Antibody Fv variants against dopa 4,5-dioxygenase

The target was a bacterial dopa 4,5-dioxygenase: MPHFPDYHAHVYFDPEEAEEAGALCKAMKDSLGIAMGRVHSRPVGPHPRGSCQMTIPADRIGEALEWMMLNRGRFTVFCHGNSGNDLADHTAHVMWLGPSEALDISQFLPR

The starting Fv, with heavy and light chains each numbered sequentially: VH: QVQLVQSGAEVKKPGASVKVSCKGSGYDIKRHIMHWVRQAPGQRLEWIGEIYAKLNFIKYNQKFKGRVTLTVDISASTAYMELSSLRSEDTAVYYCARPNFGLEEENKGIWGQGTLVTVSS VL: DVVMTQSPLSLPVTPGEPASISCRSSQSLLEDYDDNLLNWYLQKPGQSPQLLIYGDSYRASGVPDRFSGSGSGTDFTLKISRVEAEDVGVYYCMQDLPGPYTFGQGTKVEIK

In silico complex, binder last:
Amino acid sequence: MPHFPDYHAHVYFDPEEAEEAGALCKAMKDSLGIAMGRVHSRPVGPHPRGSCQMTIPADRIGEALEWMMLNRGRFTVFCHGNSGNDLADHTAHVMWLGPSEALDISQFLPR
Amino acid sequence: QVQLVQSGAEVKKPGASVKVSCKGSGYDIKRHIMHWVRQAPGQRLEWIGEIYAKLNFIKYNQKFKGRVTLTVDISASTAYMELSSLRSEDTAVYYCARPNFGLEEENKGIWGQGTLVTVSS
Amino acid sequence: DVVMTQSPLSLPVTPGEPASISCRSSQSLLEDYDDNLLNWYLQKPGQSPQLLIYGDSYRASGVPDRFSGSGSGTDFTLKISRVEAEDVGVYYCMQDLPGPYTFGQGTKVEIK
Repeated sequence: MPHFPDYHAHVYFDPEEAEEAGALCKAMKDSLGIAMGRVHSRPVGPHPRGSCQMTIPADRIGEALEWMMLNRGRFTVFCHGNSGNDLADHTAHVMWLGPSEALDISQFLPR
Repeated sequence: QVQLVQSGAEVKKPGASVKVSCKGSGYDIKRHIMHWVRQAPGQRLEWIGEIYAKLNFIKYNQKFKGRVTLTVDISASTAYMELSSLRSEDTAVYYCARPNFGLEEENKGIWGQGTLVTVSS
Repeated sequence: DVVMTQSPLSLPVTPGEPASISCRSSQSLLEDYDDNLLNWYLQKPGQSPQLLIYGDSYRASGVPDRFSGSGSGTDFTLKISRVEAEDVGVYYCMQDLPGPYTFGQGTKVEIK
């Protein structure tokens, strides 16, 4: 079975929500000492909306999930493990805080 | 348009406290992190701390922990920084700022005009 | 605390000429997936600091393209391709890793 040395959590938001979503991610970064990516106001990669990535070490995943349960509010969060297999990580090794959304996985398919 | 307007200059004696206000307009102060930074004469900028009122999240530079208190009055759209047990080395210009690091959007580093606090006997 | 070291501390320039400022951090500022956590600010005389560059290489809104940032890990450079009179002031690098945010000493750019 894949071992996940870390996880990504992608906070999804509509364009008008980008500042509030960025503040949420910044608070998560500073509370937990975890890495925060760029706030993308438009879809990038597989993501269906604007998103901001948090990178969560394996030994902090429980703490991070609890923080997000308490604080994410209305924002949907797509969380997945990182196994080295991008397709599996975006289809099988996933969890959702809030309603799930369709990802564009075409970039992970052969060719 | 987002603006941060700070209270006026203050002169204090050692051992006193000072409370600097920072009124935000053009945005919802509850939903954004407010930072405080100071600059003593001829010195580099120094981060004091940050407050995110929505989550009641407050973080202090350990250098100031125990002497600094950050608060937000949401209804007045005003952030406050109170520094107690003042010393002469606390003489500085104090800034509130909404830096928005890492964001792609137009909401870039908005700073207040600064508040000079002078501590002298 | 992460120590930020700038050089030079004073940079007299002639308008129209290029300028270059270095910043070195005591730890890597590189995130695993995306950005160096390194920002550049300009404090013009009598003004508050203003953001020039974030994520080591991205210009803030309204910043002219004569300003560019680059770097890797611990070594960062701000370049001004053609200095103008309005560019005078003190330039600071700043890191935003978790923990206290820290600034470099500043580089005073002035017309010689």

All structures and outcomes here were computed, not measured, with each effect judged by comparing predicted interfaces.

Trial 1. The heavy N107G variant showed improved predicted binding and became the running best. The starting design had no reliable pose to compare against, and heavy Gly107, in CDR-H3, made no consistent contact with the target. Glycine may have let the loop adopt a more suitable conformation, but the contacts did not explain the gain.

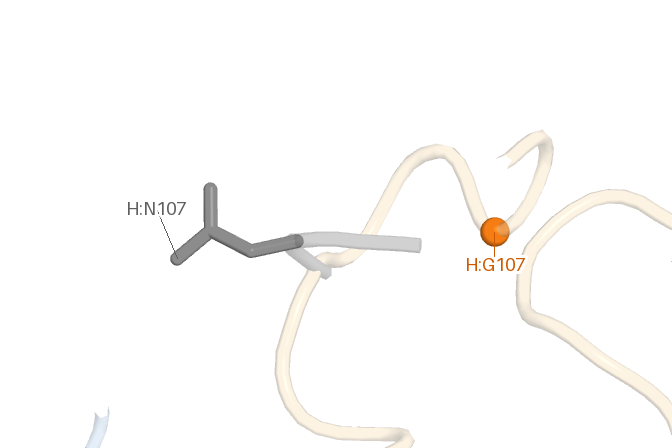
Heavy N107G, with the old binder laid onto the new pose, the old side chain gray and the new orange; target residues, blue in close-ups, are too distant to be drawn. The close-ups each come from a single predicted structure, whose polar contacts are dashed; the text follows the consensus of the predictions, so the two can differ.

Trial 2. Light P98T was predicted to weaken binding. In CDR-L3, light Pro98 had rested against target Lys29 and Gly33, whereas the threonine variant could not be placed with confidence. Losing the ring may have altered the packing or shape of the loop in this design.

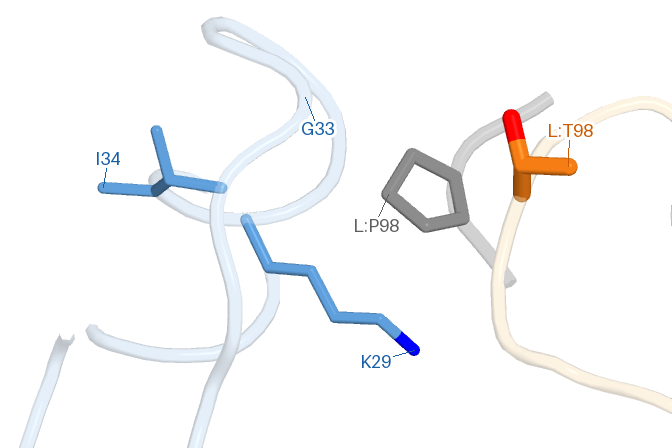
Light P98T laid onto the earlier pose, with target Lys29, Gly33 and Ile34.

Trial 3. Modeling suggested that heavy F101H + light D32T, versus the running best, greatly loosened binding. Heavy Phe101 had packed against target Gly22, Lys26, Met36 and Val39, and light Asp32 had hydrogen-bonded to target Gln53. The variant had no dependable pose. Histidine probably suited that largely nonpolar patch less well, though either substitution could have been responsible.

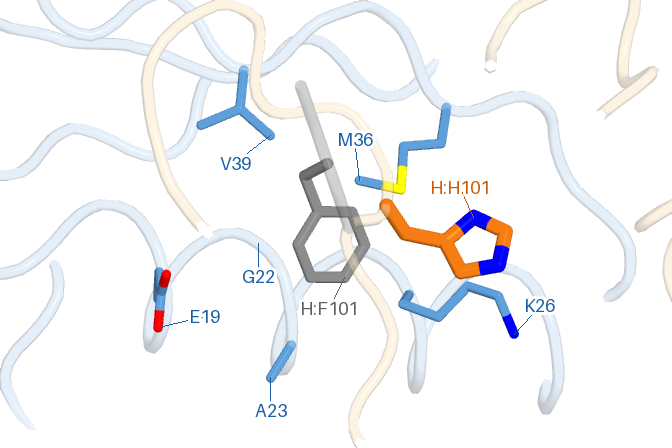
Heavy F101H with target Glu19, Gly22, Ala23, Lys26, Met36 and Val39.

Trial 4. The light L97W + P98L variant showed sharply reduced predicted binding. Light Leu97 had only grazed target Lys29, beside the contacts made by light Pro98. With both side chains enlarged, the pose became uncertain, perhaps through crowding or a change in loop shape.

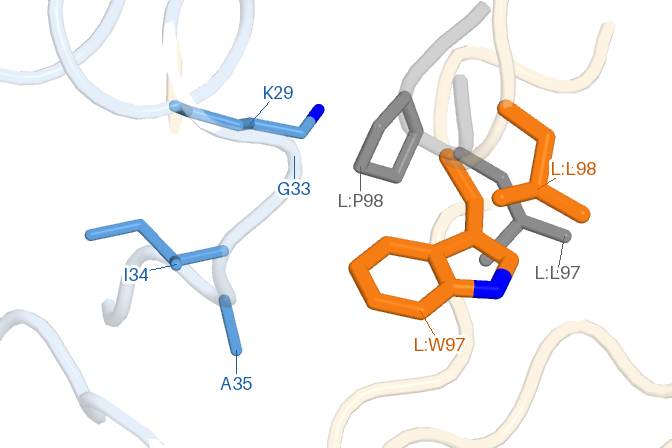
Light L97W + P98L laid onto the earlier pose, with target Lys29, Gly33, Ile34 and Ala35.

Trial 5. Light Y58S + P98A was predicted to weaken binding severely. Light Tyr58, in CDR-L2, had lain against target Arg38, and light Pro98 against target Lys29 and Gly33. No convincing pose remained. Shrinking both side chains plausibly removed packing at two separate points, but their shares of the loss could not be separated.

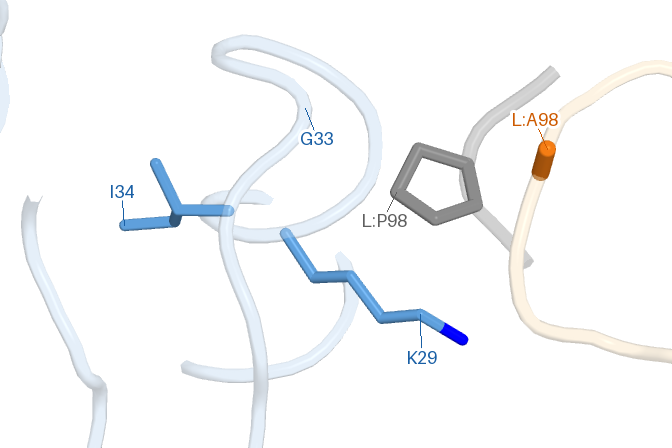
Light P98A laid onto the earlier pose, with target Lys29, Gly33 and Ile34.

Trial 6. The modeled complex suggested that heavy R31K + L55G loosened binding. Heavy Arg31, in CDR-H1, had formed a salt bridge with target Glu20 while sitting near the like-charged target Arg74. Heavy Leu55, in CDR-H2, had packed against target Trp67 and Asn71. The variant's placement was unreliable. Since lysine kept the charge, loss of the leucine's hydrophobic surface seemed the likelier cause, though it was not tested alone.

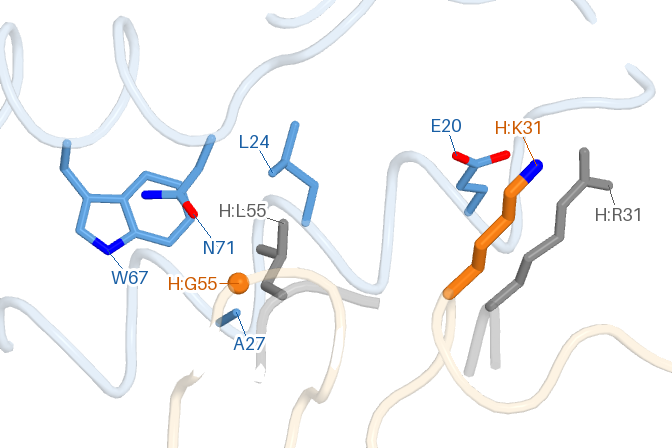
Heavy R31K + L55G with target Glu20, Leu24, Ala27, Trp67 and Asn71.

Trial 7. The light D96E variant showed reduced computed binding. Light Asp96 had made a backbone hydrogen bond to target Lys29, and the glutamate variant had no well-defined pose. The charge was unchanged, so the extra length may have disturbed CDR-L3.

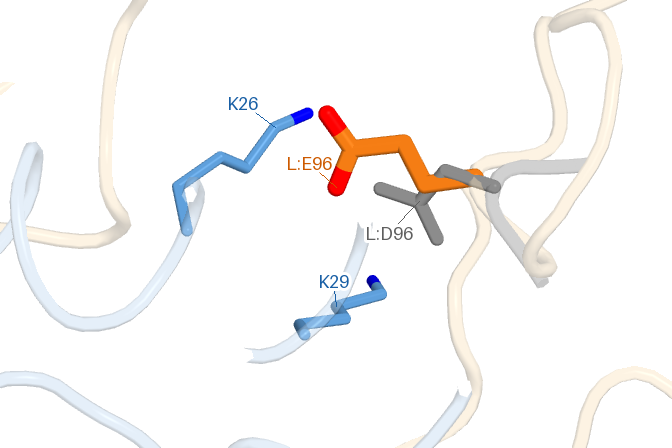
Light D96E with target Lys26 and Lys29.

Trial 8. Light P98M weakened predicted binding. The proline's contacts with target Lys29 and Gly33 again gave way to an uncertain pose. A flexible hydrophobic side chain apparently could not stand in for the ring in this background.

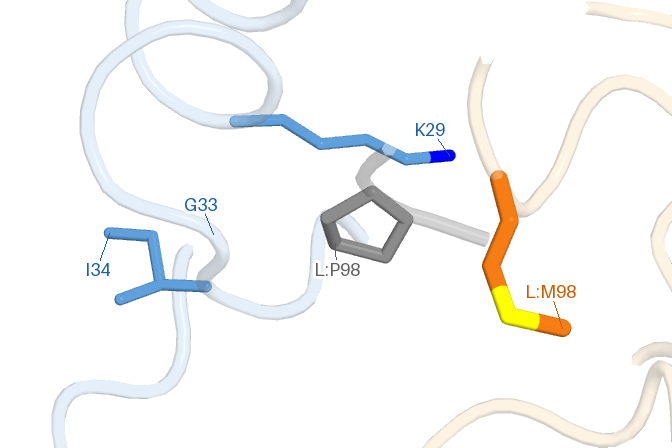
Light P98M with target Lys29, Gly33 and Ile34.

Trial 9. Modeling suggested that heavy R31V + I33Y greatly tightened binding, and the pair was carried forward. Heavy Ile33 had packed against Ala23 and Lys26 on a target helix. Tyrosine kept those contacts, reached target Ala27, and hydrogen-bonded to both its backbone and target Asp30. Heavy Val31 still leaned on target Glu20, giving up the salt bridge but also removing a positive charge near target Arg74.

The pose shifted as well. Heavy Lys54 traded a salt bridge with target Glu20 for a hydrogen bond to the backbone of target Asn71, and heavy His32 settled against that glutamate. Heavy Leu103 replaced heavy Phe101 at target Gly22, while heavy Phe57 left target Ala27. The tyrosine's added contacts offered an attractive explanation, but neither substitution was tested alone.

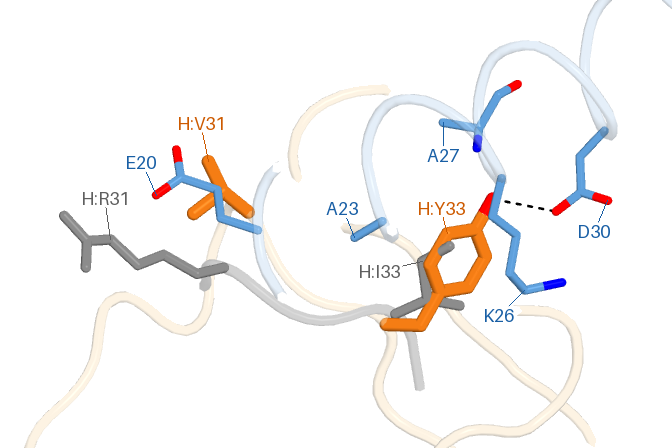
Heavy R31V + I33Y with target Glu20, Ala23, Lys26, Ala27 and Asp30.

Trial 10. The heavy G102K + light E31D variant showed improved predicted binding and became the running best. Heavy Gly102 had only brushed target Lys26 and Met36. Lysine engaged the target loop, hydrogen-bonding to the backbone of Met36, lying along Gly37 and Arg38, and pairing main chain to main chain with Val39. Light Asp31 lost the glutamate's salt bridge to target Lys29 and just reached target Met36.

Nearby, heavy Phe101 gained packing against target Lys26, Lys29 and Met36, while heavy Leu103 left target Gly22 and Lys26, and heavy Glu104 left target Arg38. The new loop contacts may have outweighed these losses, though the gain belonged to the pair.

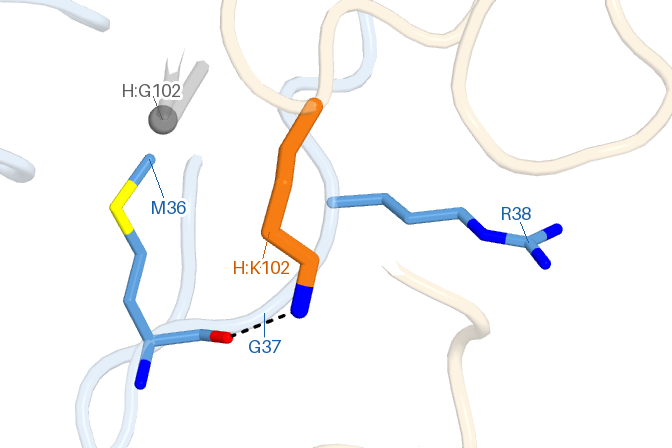
Heavy G102K, with the old binder laid onto the new pose, beside target Met36, Gly37 and Arg38.

Trial 11. Heavy Y33H + F101H was predicted to weaken binding. Heavy His33 still met target Ala23 and Lys26 but lost the tyrosine's interactions with target Ala27 and Asp30. Heavy His101 kept target Lys26 while exchanging target Lys29 and Met36 for Gly22 and Ala23. Heavy Lys59 also came near the like-charged target Lys26. The smaller, more polar rings probably lacked the reach and hydrophobic surface of the originals.

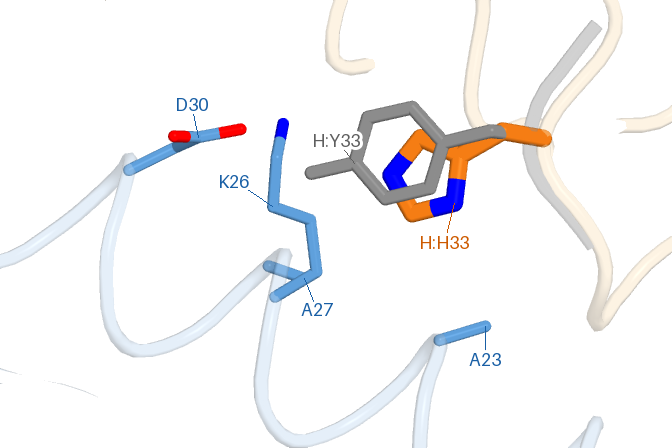
Heavy Y33H with target Ala23, Lys26, Ala27 and Asp30.

Trial 12. The modeled complex suggested that heavy K102R + light Y58V, versus the running best, loosened binding. Heavy Arg102 lost the lysine's hydrogen bonds and merely skimmed target Val39. Light Val58 scarcely reached target Arg38, which tyrosine had both packed against and hydrogen-bonded. Heavy Phe101 also lost target Lys29 and Met36. Positive charge alone seemed insufficient to hold the loop contacts, although losing the tyrosine could equally have explained the outcome.

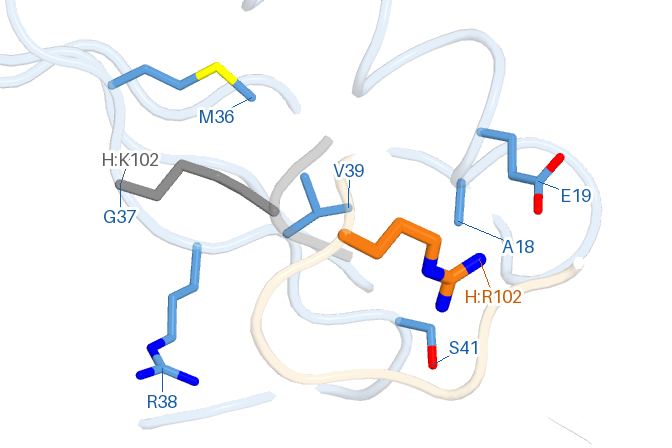
Heavy K102R with target residues including Met36, Gly37, Arg38 and Val39.

Trial 13. The heavy L103K variant showed reduced predicted binding. Heavy Leu103 had packed against target Glu19 and Val39, whereas lysine only grazed the valine and formed no salt bridge with the glutamate. Heavy Lys102 lost its packing against target Gly37, and light Tyr33 its hydrogen bond to the backbone of target Gln53. This single substitution suggested that nonpolar packing mattered more here than a complementary charge.

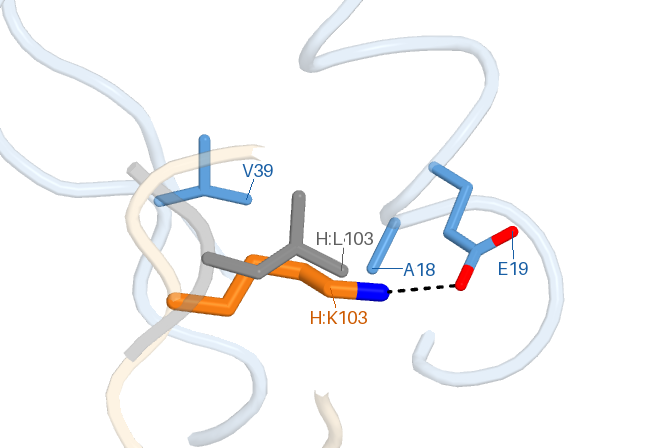
Heavy L103K with target Ala18, Glu19 and Val39.

Trial 14. Light P98S had essentially no effect on predicted binding and was not carried forward. By now light Pro98 made only glancing contact with target Lys29, and serine made no lasting contact. The position may have mattered less once the pose had shifted, although serine was never tried in the earlier background.

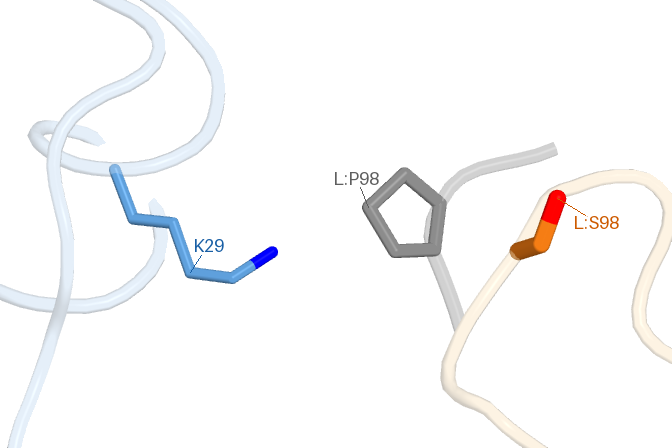
Light P98S with target Lys29.

Trial 15. Modeling suggested that heavy V31K + L103G loosened binding. Where valine had simply packed against target Glu20, heavy Lys31 added a salt bridge but brought positive charge back near target Arg74. Heavy Gly103 lost the leucine's packing and only brushed target Arg38 and Val39, while heavy Glu104 let go of target His40. The salt bridge apparently could not offset the repulsion, the lost CDR-H3 contacts, or both.

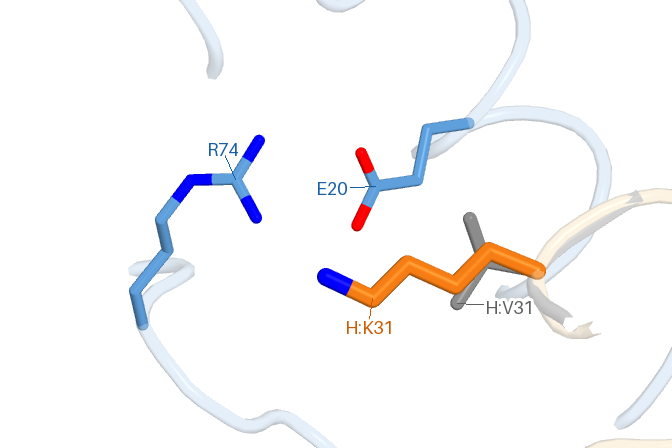
Heavy V31K with target Glu20 and Arg74.

The overall best came from trial 10 and carried heavy R31V + I33Y + G102K + N107G with light E31D. Its interface was confidently modeled, and its predicted binding was far better than that of the start.

Final design: VH: QVQLVQSGAEVKKPGASVKVSCKGSGYDIKVHYMHWVRQAPGQRLEWIGEIYAKLNFIKYNQKFKGRVTLTVDISASTAYMELSSLRSEDTAVYYCARPNFKLEEEGKGIWGQGTLVTVSS VL: DVVMTQSPLSLPVTPGEPASISCRSSQSLLDDYDDNLLNWYLQKPGQSPQLLIYGDSYRASGVPDRFSGSGSGTDFTLKISRVEAEDVGVYYCMQDLPGPYTFGQGTKVEIK

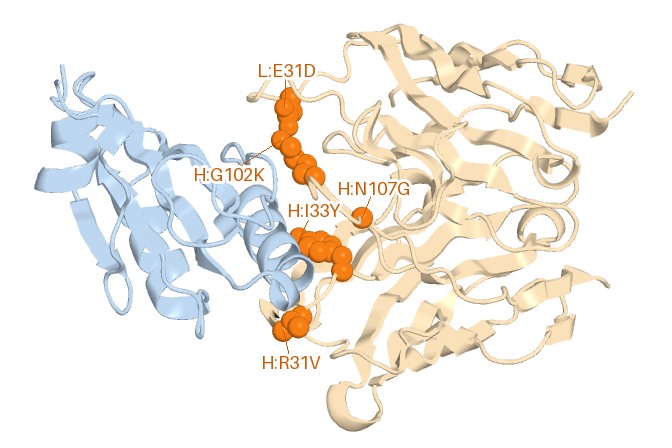
The final complex, with the target pale blue, the binder pale orange and side chains that differ from the start as orange spheres.

The predictions favored a binder that held both the target helix from Glu19 to Asp30 and the following loop from Ala35 to Arg42. Along the helix, that meant large aromatics: a hydrogen-bonding tyrosine at heavy 33 and phenylalanine at heavy 101, accompanied by neutral valine at heavy 31. Toward the loop, they favored lysine at heavy 102 to bond with the target backbone, hydrophobic leucine at heavy 103, and tyrosine at light 58 against target Arg38. Glycine at heavy 107 helped without any steady contact.

Positions never varied also contributed contacts. Light Tyr33 lay along the target loop and hydrogen-bonded to target Gln53 and Thr55, while heavy Glu50, Arg98 and Glu105 and light Asp35 formed salt bridges with target Lys26, Glu19, Arg42 and Arg38, respectively.

The predictions disfavored lysine at heavy 103 and, in the earlier pose, glutamate at light 96 and threonine or methionine at light 98. They also argued against histidine at heavy 33 and 101 and against shrinking heavy Leu55, heavy Leu103 or light Tyr58, though these cautions, like most of the preferences, rested on paired substitutions.